The target is a thioredoxin-like fold domain-containing protein from Parapedobacter, possibly a single domain of it, with the sequence: MKRSFHYIGLVFAITILLFPEAQGQVKSIPIGELADSMRSQSKPALILITTEWCTYCQMQKAQLRKNADFQSASADFHFSEFDAETRDPIVFADTTYHFKNTGVSTGRHDLAYMLGNQHNRLAFPTWVLVNENLEIIFKYPGILKPSDLEALIGALRRDQTLKK

The starting binder is a nanobody (VHH) of 122 residues: QVQLVESGGGLVQPGGSLRLSCAASGFNIGDYEMTWVRQAPGKGPEWIADIIGVLVFFRDDSTKGRFTISRDNAKNTLYLQMTSLKPEDTALYYCTAALYDPKTGEPLKDYRGPGTQVTVSS

The predicted pose of the binder on its target:
């Protein structure tokens, strides 16, 4: 009778020391507070113009929440989700903008139209980049894919690190 | 061989239009940041506009609304459509192509064409 000794293999539980990387998160600043934020921290601002009923806007927002490259870039830009159906007056670049009725229960904010219109139309979602003087650098009607956001963030980082 | 070649310049009267082309070979312009720059005699370069991915950045207020940048990736060609031309638009127009490291932001490639002359005169 031969008895075999079984090696009790010490399973090295590879305790991958998961140091959770401190992950910055992009927070939305109310659009009316954007100028003060840019004076406090001098960097460009990304504005995402939306409505509550816009399905593509919901898709864009969900994609942003899961995009680690976007969320980790909070130091590179100010961010504002701007509801185009906001009712309150808003001061932007020393001008007061108002909600404009287009029907009995319909309307849109004049600021959203001023920032985001293309050929006298405002699509949702619309992305707008403004510089530190609140001048519009670009507008893009539609969803930005993760690769588009990576390219945008890269350009913003280069712009902040280069002497003008 | 990497090459950028601009064309479409020439003499045009004030109020006229021109379409500049920048044909690229040896690389895919869709992977690069593409830019139109102009330089008048005795002046520094003026950046007109960039294309980065789907995003268009317009940097020069004097040409905004009159000039349109675009590209055709299938033809590997960058375009500048110019309208309402003024004598002040007289310059050498050239394109650039830049590639940056996405992690460090360091320039990896930076190409420039020889340019095409645009002269706006009566």
């Amino acid at each position: 009778m031969k008895r075999s000794f079984h090696y009790i293999g010490l399973v090295f539980a590879i305790t991958i020391l998961l140091f959770p990387e401190a992950q910055g998160q992009v927070k939305s600043i109310p659009i009316g507070e954007l100028a003060d934020s840019m004076r406090s921290q001098s960097k460009p601002a990304l504005i995402l113009i939306t409505t509550e009923w816009c399905t593509y806007c919901q898709m864009q927002k969900a994609q942003l929440r899961k995009n680690a490259d976007f969320q980790s870039a909070s130091a590179d830009f100010h961010f504002s989700e701007f509801d185009a159906e906001t009712r309150d007056p808003i001061v932007f670049a020393d001008t007061t903008y108002h909600f404009k009725n287009t029907g009995v229960s319909t309307g849109r904010h004049d600021l959203a139209y001023m920032l985001g219109n293309q050929h006298n139309r405002l699509a949702f979602p619309t992305w707008v980049l403004v510089n530190e003087n609140l001048e519009i650098i670009f507008k893009y009607p539609g969803i930005l894919k993760p690769s588009d956001l990576e390219a945008l963030i890269g350009a913003l980082r280069r712009d902040q690190t280069l002497k003008k | 061989q990497v090459q950028l070649v601009e064309s479409g310049g020439g003499l045009v009267q004030p109020g006229g239009s021109l379409r500049l082309s920048c044909a690229a070979s040896g690389f895919n312009i869709g992977d690069y940041e593409m830019t139109w720059v102009r330089q008048a005699p005795g002046k520094g370069p003026e950046w007109i506009a960039d294309i980065i991915g789907v995003l268009v950045f317009f940097r020069d207020d004097s040409t905004k609304g009159r000039f349109t940048i675009s590209r055709d990736n299938a033809k590997n060609t960058l375009y500048l459509q110019m309208t309402s031309l003024k004598p002040e638009d007289t310059a050498l127009y050239y394109c650039t192509a830049a590639l940056y490291d996405p992690k460090t932001g360091e320039p990896l490639k930076d190409y420039r064409g020889p340019g095409t002359q645009v002269t706006v005169s009566s």

The site combines a target strand bearing Ile137, Phe138 and Tyr140 with a helical stretch that includes Asp148, Ala151, Leu152 and Arg158. The binder's CDR2 covers its largely hydrophobic surface with Ile52, Val54, Leu55 and Phe57. Target Arg158 forms a salt bridge with Glu33 of CDR1 and lies against Tyr100 of CDR3, while the binder's framework Lys64 hydrogen-bonds to the backbone of target Ile136.

None of these binders has been made or assayed; all structures and outcomes are computed. Numbering is sequential along each chain and follows no antibody scheme. Each design is derived from, and compared with, the best one so far, called the parent sequence.

## Design 1: position 53

The substitution p.Gly53Lys in CDR2 makes predicted binding stronger and is carried forward. Glycine has no stable contact with the target, whereas lysine brushes Ser147, Asp148 and Ala151 on the target helix. A positive charge near Asp148 may account for the gain, which comes even though binder Leu55 loses its contact with target Tyr140.

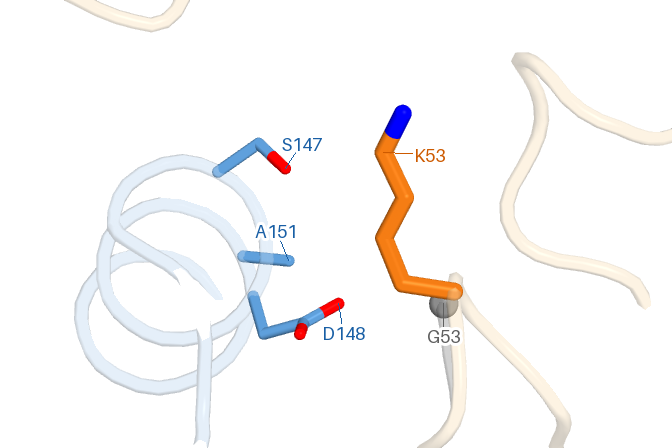
The substitution p.Gly53Lys beside target Ser147, Asp148 and Ala151, with the old side chain in gray, the new one in orange and target residues in blue. Each close-up shows one of several predicted models, with close polar atoms joined by dashes; the discussion ignores those that don't recur across predictions.

## Design 2: positions 58, 100, 102 and 105

Combining p.Phe58Trp in CDR2 with p.Tyr100Gln, p.Pro102Lys and p.Gly105Glu in CDR3 gives far lower predicted affinity, and the parent sequence stands. In the parent, Tyr100 rests against target Arg158 and Pro102 against target Glu150, while Phe58 and Gly105 only graze the target. The variant cannot be placed reliably, and the loss cannot be assigned to any one substitution.

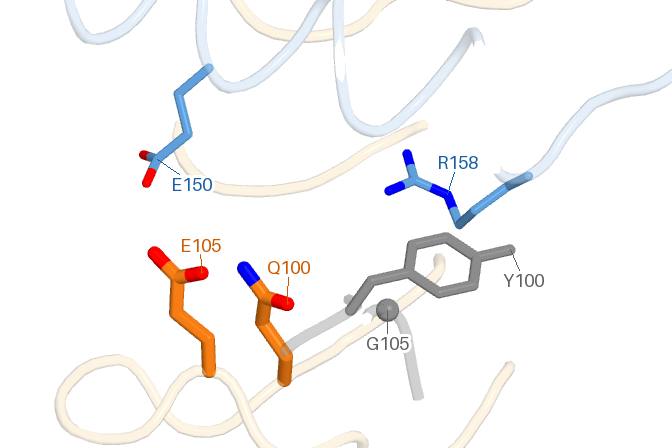
The substitutions p.Gly105Glu and p.Tyr100Gln, overlaid on the parent's pose near target Glu150 and Arg158.

## Design 3: position 57

With p.Phe57Ile in CDR2, the modelled interface improves, and this design becomes the parent sequence. Phenylalanine lies against target Phe138, Leu152 and Leu162, of which isoleucine keeps only Leu162. Binder Asp50 also ceases to sit close to target Asp159. Relief of that charge repulsion, or an easier fit for the smaller side chain, may outweigh the reduced packing.

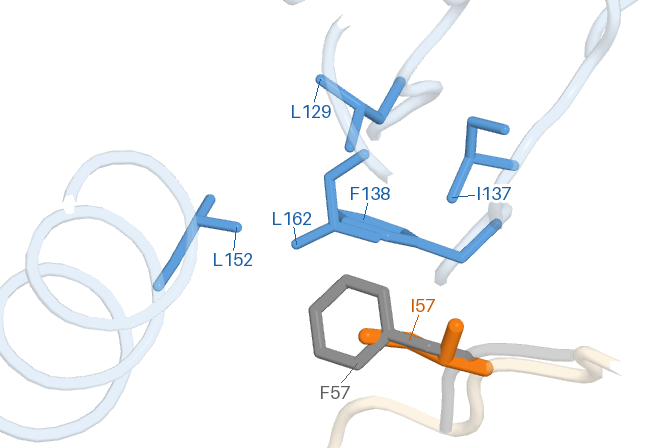
The substitution p.Phe57Ile among target Leu129, Ile137, Phe138, Leu152 and Leu162.

## Design 4: position 105

The CDR3 variant p.Gly105Asn outperforms its parent in silico and replaces it. Where glycine only skims target Arg158, asparagine fits against Gly154 and Arg158, hydrogen-bonding to the Gly154 backbone and to the arginine. Its short amide side chain appears well suited to fastening CDR3 to the helix, where the target's glycine leaves the backbone accessible.

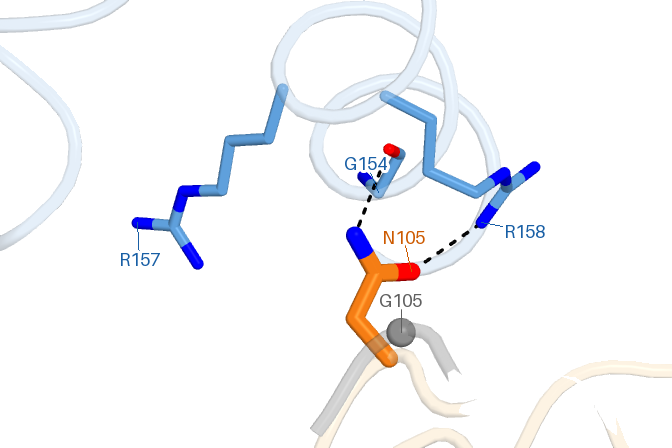
The substitution p.Gly105Asn beside target Gly154, Arg157 and Arg158.

## Design 5: position 59

Predicted affinity is essentially unchanged by p.Arg59Lys in CDR2, so the parent sequence stays. Lysine preserves the salt bridge to target Asp159 but loses arginine's hydrogen bond to Thr161. Elsewhere, binder Ile57 gains contact with target Phe138, and binder Asp50 again approaches Asp159. These shifts may cancel, with either basic residue serving as a partner for the aspartate.

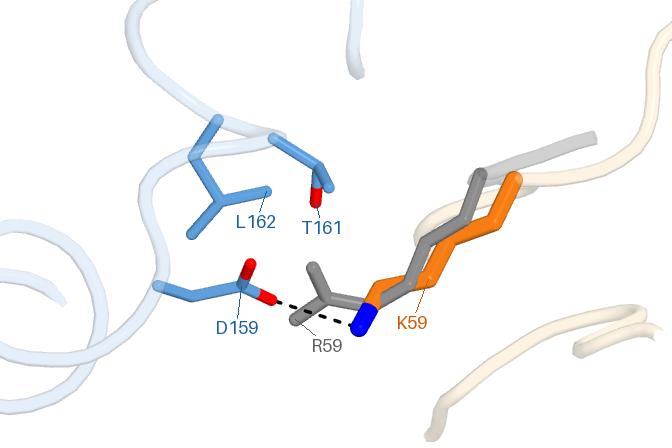
The substitution p.Arg59Lys near target Asp159, Thr161 and Leu162.

## Design 6: position 56

The design carrying p.Val56Arg in CDR2 is expected to be a much weaker binder and is dropped. Valine makes only glancing contact with target Ile137 and Phe138, and no dependable complex emerges with arginine. Such light contacts hardly explain the loss, although a long, charged side chain may be difficult to accommodate beside this hydrophobic strand.

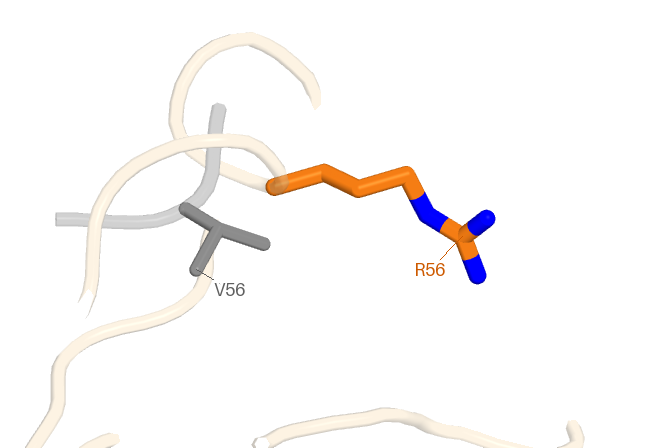
The substitution p.Val56Arg, overlaid on the parent's pose, with no target residue near enough to be drawn.

## Design 7: positions 56, 58, 59 and 110

Together, p.Val56Ile, p.Phe58Asp and p.Arg59Lys in CDR2 and p.Asp110Ser in CDR3 give higher predicted affinity, and all four enter the parent sequence. Ile56 touches target Ile137 and Phe138 as lightly as valine does. Asp58 gives up phenylalanine's marginal contact with Ile137, and position 110 has no lasting target contact before or after.

As in design 5, Lys59 keeps the salt bridge to target Asp159 without the bond to Thr161, Ile57 gains target Phe138, and Asp50 nears Asp159. Since p.Arg59Lys alone is neutral, the benefit probably involves the other substitutions, but the contacts do not show which or how.

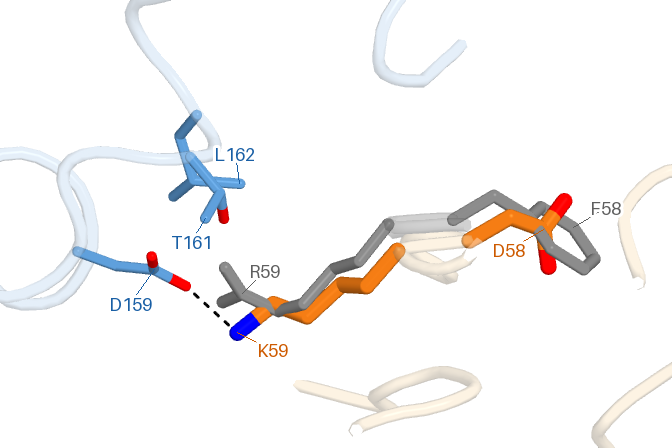
The substitutions p.Arg59Lys and p.Phe58Asp, with target Asp159, Thr161 and Leu162.

## Design 8: positions 52, 53, 54 and 100

When p.Ile52His, p.Lys53Pro and p.Val54Ile in CDR2 accompany p.Tyr100Arg in CDR3, predicted binding is far weaker, and none is retained. In the parent, Ile52 meets target Ala151, Lys53 now lies against Asp148 and Ala151, Val54 against Tyr140 and Asp148, and Tyr100 against Arg158. The variant has no credible placement. Proline could distort CDR2 and arginine could repel target Arg158, but these effects are not separated here.

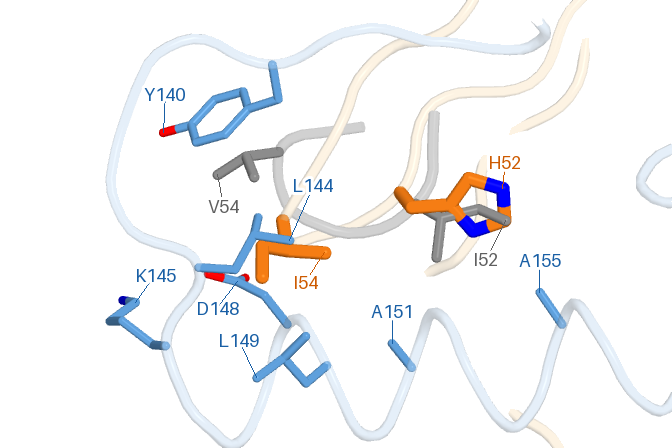
The substitutions p.Val54Ile and p.Ile52His, overlaid on the parent's pose near target Tyr140, Asp148 and Ala151.

## Design 9: position 57

The substitution p.Ile57Met in CDR2 lowers predicted affinity, so isoleucine remains. Methionine contacts target Ile137 in place of Phe138 and Leu162. Binder Asp58 gains a backbone-to-backbone hydrogen bond with Ile137 and binder Lys64 bonds to the backbone of target Ile136, but binder Asp61 comes close to the similarly charged target Glu135. The added bonds apparently fail to offset this repulsion and the lost packing.

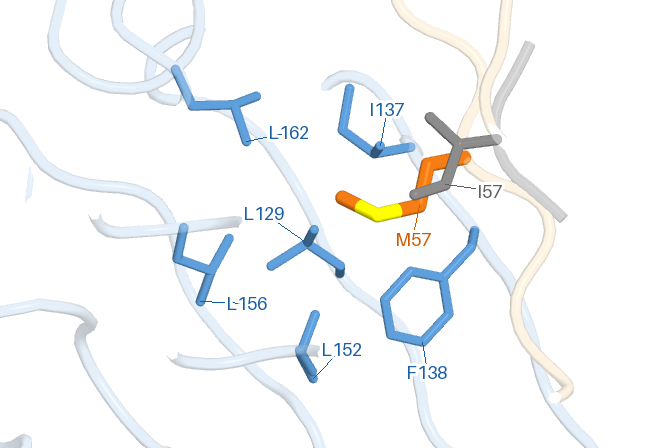
The substitution p.Ile57Met among target residues including Ile137, Phe138 and Leu162.

## Design 10: position 54

With p.Val54Lys in CDR2, the design underperforms in silico and is set aside. Lysine retains valine's contacts with target Tyr140 and Asp148, and adds a salt bridge to Asp148 and a hydrogen bond to the Ile143 backbone. Both it and binder Leu55 also reach target Leu144. These gains do not explain the result; the cost of confining a flexible, charged side chain is one possibility.

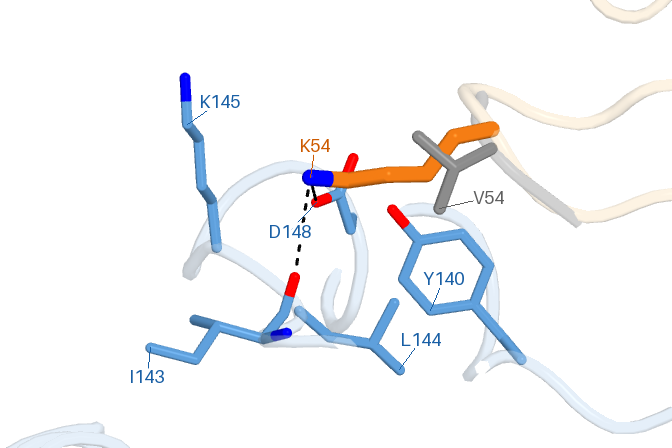
The substitution p.Val54Lys beside target Tyr140, Ile143, Leu144 and Asp148.

## Design 11: position 54

After p.Val54Thr, the modelled interface deteriorates sharply, and valine is kept. Threonine still rests on target Tyr140 but no longer on Asp148. The two side chains have nearly the same shape, so the loss suggests that a hydroxyl, which is costly to remove from water, is a poor replacement for a methyl group here.

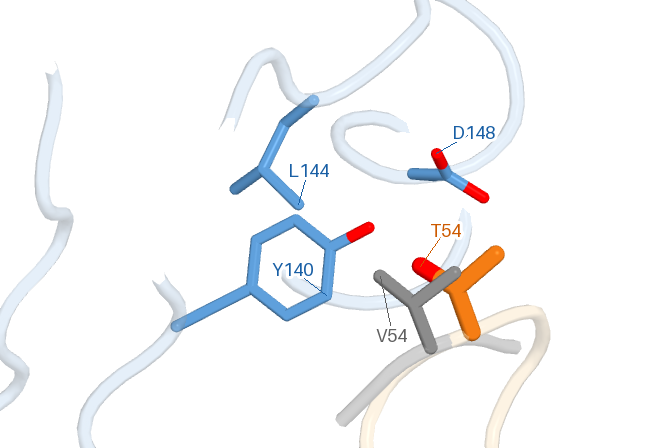
The substitution p.Val54Thr with target Tyr140, Leu144 and Asp148.

## Design 12: position 54

The substitution p.Val54Leu makes predicted binding much weaker and is not adopted. Valine's seat against target Tyr140 and Asp148 gives way to a complex too uncertain to interpret. Leucine is nonpolar but larger, and branches farther from the backbone. Taken with lysine and threonine, it implies that this position depends on both compact shape and nonpolar character.

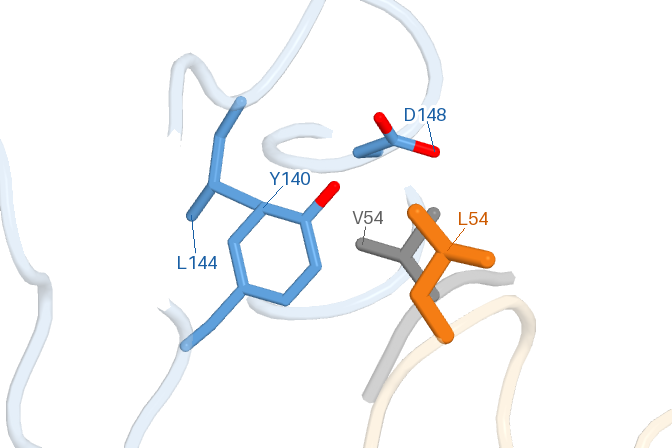
The substitution p.Val54Leu with target Tyr140, Leu144 and Asp148.

## Design 13: position 100

For p.Tyr100Gly in CDR3, predicted affinity is far lower, leaving the parent sequence unchanged. Glycine removes the ring that lies against target Arg158, and no reliable binding arrangement is found. Aromatic rings pair favorably with arginine's flat, charged end, so losing that surface is a plausible cause, although added loop flexibility could contribute.

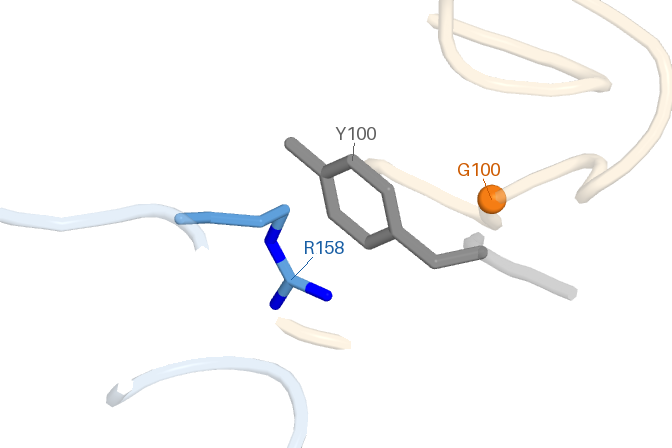
The substitution p.Tyr100Gly, overlaid on the parent's pose beside target Arg158.

## Design 14: position 100

The p.Tyr100Lys variant is expected to be a far weaker binder and is discarded. Its position on the target is unresolved. Lysine offers a long side chain but lacks the flat ring that tyrosine presents to target Arg158, and its positive charge may also repel that residue.

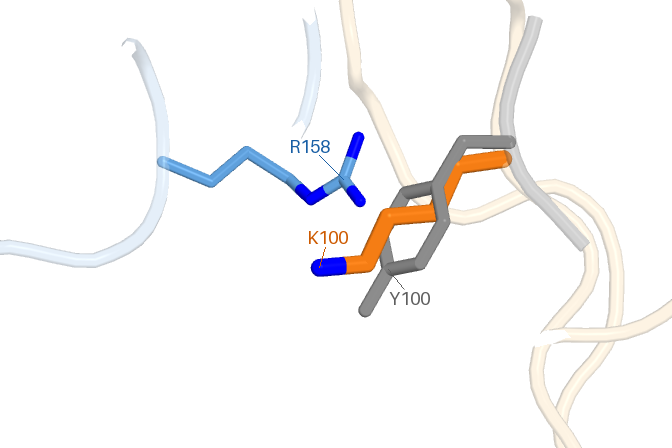
The substitution p.Tyr100Lys, overlaid on the parent's pose beside target Arg158.

## Design 15: position 100

With p.Tyr100Ser, the design greatly underperforms in silico, and tyrosine stays. The binder adopts a different pose, in which Ser100 grazes target Lys139 and the packing of this position against Arg158 is gone. A hydroxyl without the ring thus seems insufficient to hold the original orientation.

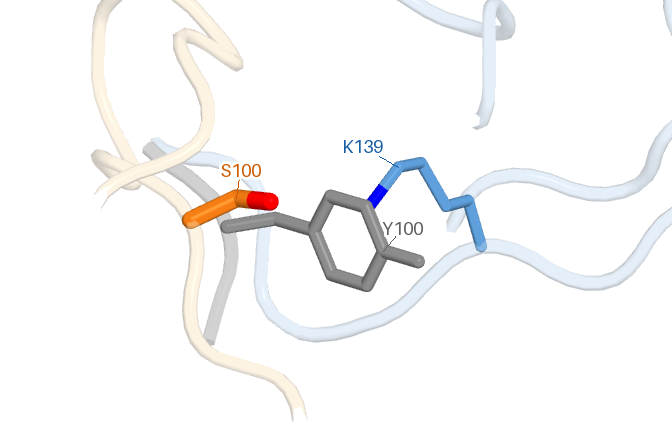
The substitution p.Tyr100Ser near target Lys139, with the parent overlaid on the variant's pose.

## Design 16: positions 33, 57, 58 and 59

Joining p.Glu33Arg in CDR1 to p.Ile57Phe, p.Asp58Asn and p.Lys59Arg in CDR2 makes the modelled interface deteriorate markedly, and the set is rejected. The pose shifts, and the salt bridges from positions 33 and 59 to target Arg158 and Asp159 disappear. Arg33 merely brushes target Gln118 and Lys139, Asn58 brushes Tyr140, and Arg59 brushes Tyr140 and Pro141.

Phe57 keeps target Phe138 but exchanges Leu162 for Tyr140 and Leu144. Binder Lys53 leaves the helix and Leu55 leaves target Tyr140. Charge reversal opposite Arg158 is a plausible contributor, though no design isolates it.

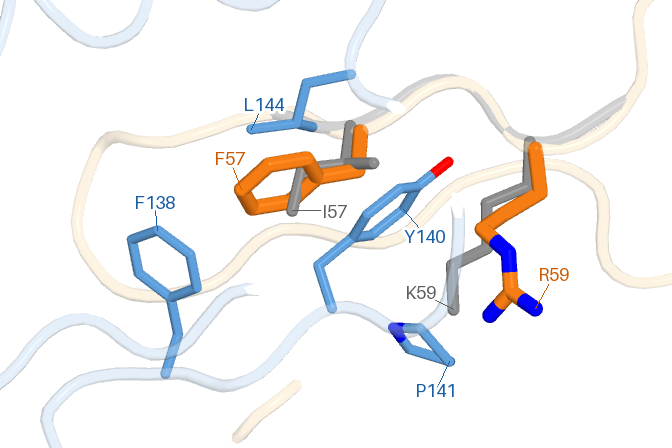
The substitutions p.Ile57Phe and p.Lys59Arg near target Phe138, Tyr140, Pro141 and Leu144, with the parent overlaid on the variant's pose.

## Design 17: position 100

The substitution p.Tyr100Ala in CDR3 gives much lower predicted affinity and is not carried forward. No trustworthy pose replaces the one with tyrosine against target Arg158. Alanine removes the ring without adding glycine's backbone freedom, which points to the missing aromatic surface as the shared problem at this position.

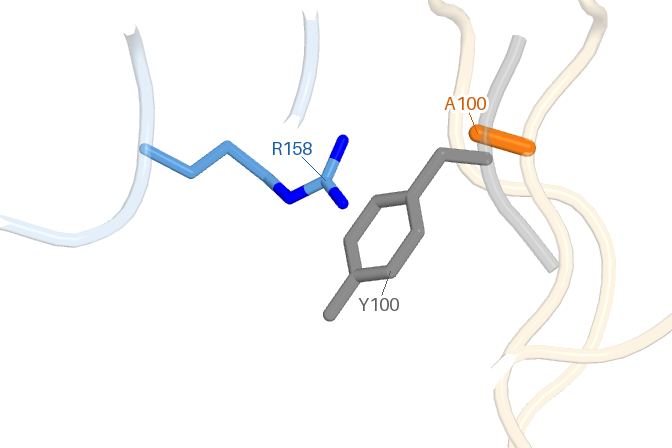
The substitution p.Tyr100Ala, overlaid on the parent's pose beside target Arg158.

## Design 18: positions 33, 50, 57 and 100

With p.Glu33Phe in CDR1, p.Asp50Lys and p.Ile57Phe in CDR2, and p.Tyr100Trp in CDR3, predicted binding is far weaker, and the parent sequence stands. The variant cannot be positioned with confidence. Lys50 might have relieved the repulsion with target Asp159, but the design also removes the salt bridge to Arg158, enlarges the ring beside it, and replaces the isoleucine against target Phe138 and Leu162. The individual contributions remain unknown.

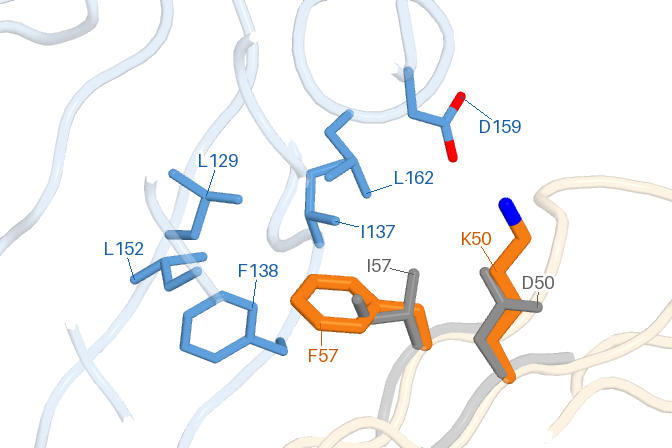
The substitutions p.Ile57Phe and p.Asp50Lys, overlaid on the parent's pose near target Phe138, Leu152, Asp159 and Leu162.

## The resulting binder

Design 7 is the best overall, with a confidently modelled interface and far stronger predicted binding than the starting nanobody. It carries p.Gly53Lys, p.Val56Ile, p.Phe57Ile, p.Phe58Asp, p.Arg59Lys, p.Gly105Asn and p.Asp110Ser.

Its sequence is: QVQLVESGGGLVQPGGSLRLSCAASGFNIGDYEMTWVRQAPGKGPEWIADIIKVLIIDKDDSTKGRFTISRDNAKNTLYLQMTSLKPEDTALYYCTAALYDPKTNEPLKSYRGPGTQVTVSS

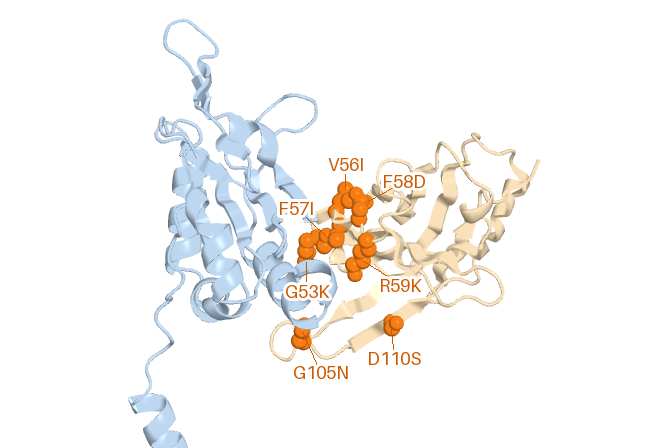
The whole final complex, with the target in pale blue, the binder in pale orange and side chains that differ from the start as orange spheres.

The predictions favor a closely fitted, nonpolar CDR2 core: Val54 against target Tyr140 and Asp148, and Ile57 against target Phe138 and Leu162. Binder Ile52 and Leu55 complete this surface, although neither is varied alone. At its edges, the favored binder places Lys53 near target Asp148 and a basic residue, lysine or arginine, at position 59 opposite target Asp159. Around target Arg158, it presents the ring of Tyr100, the amide of Asn105 and the negative charge of Glu33, the last supported only by its contact and by combined substitutions.

The predictions disfavor small or basic replacements for Tyr100, polar or longer side chains at position 54, arginine at 56, and methionine or phenylalanine at 57. Extra contacts alone do not ensure higher predicted affinity. What the models favor is compact hydrophobic packing between the target's strand and helix, complementary charges at the margins, and aromatic and hydrogen-bonding partners for Arg158.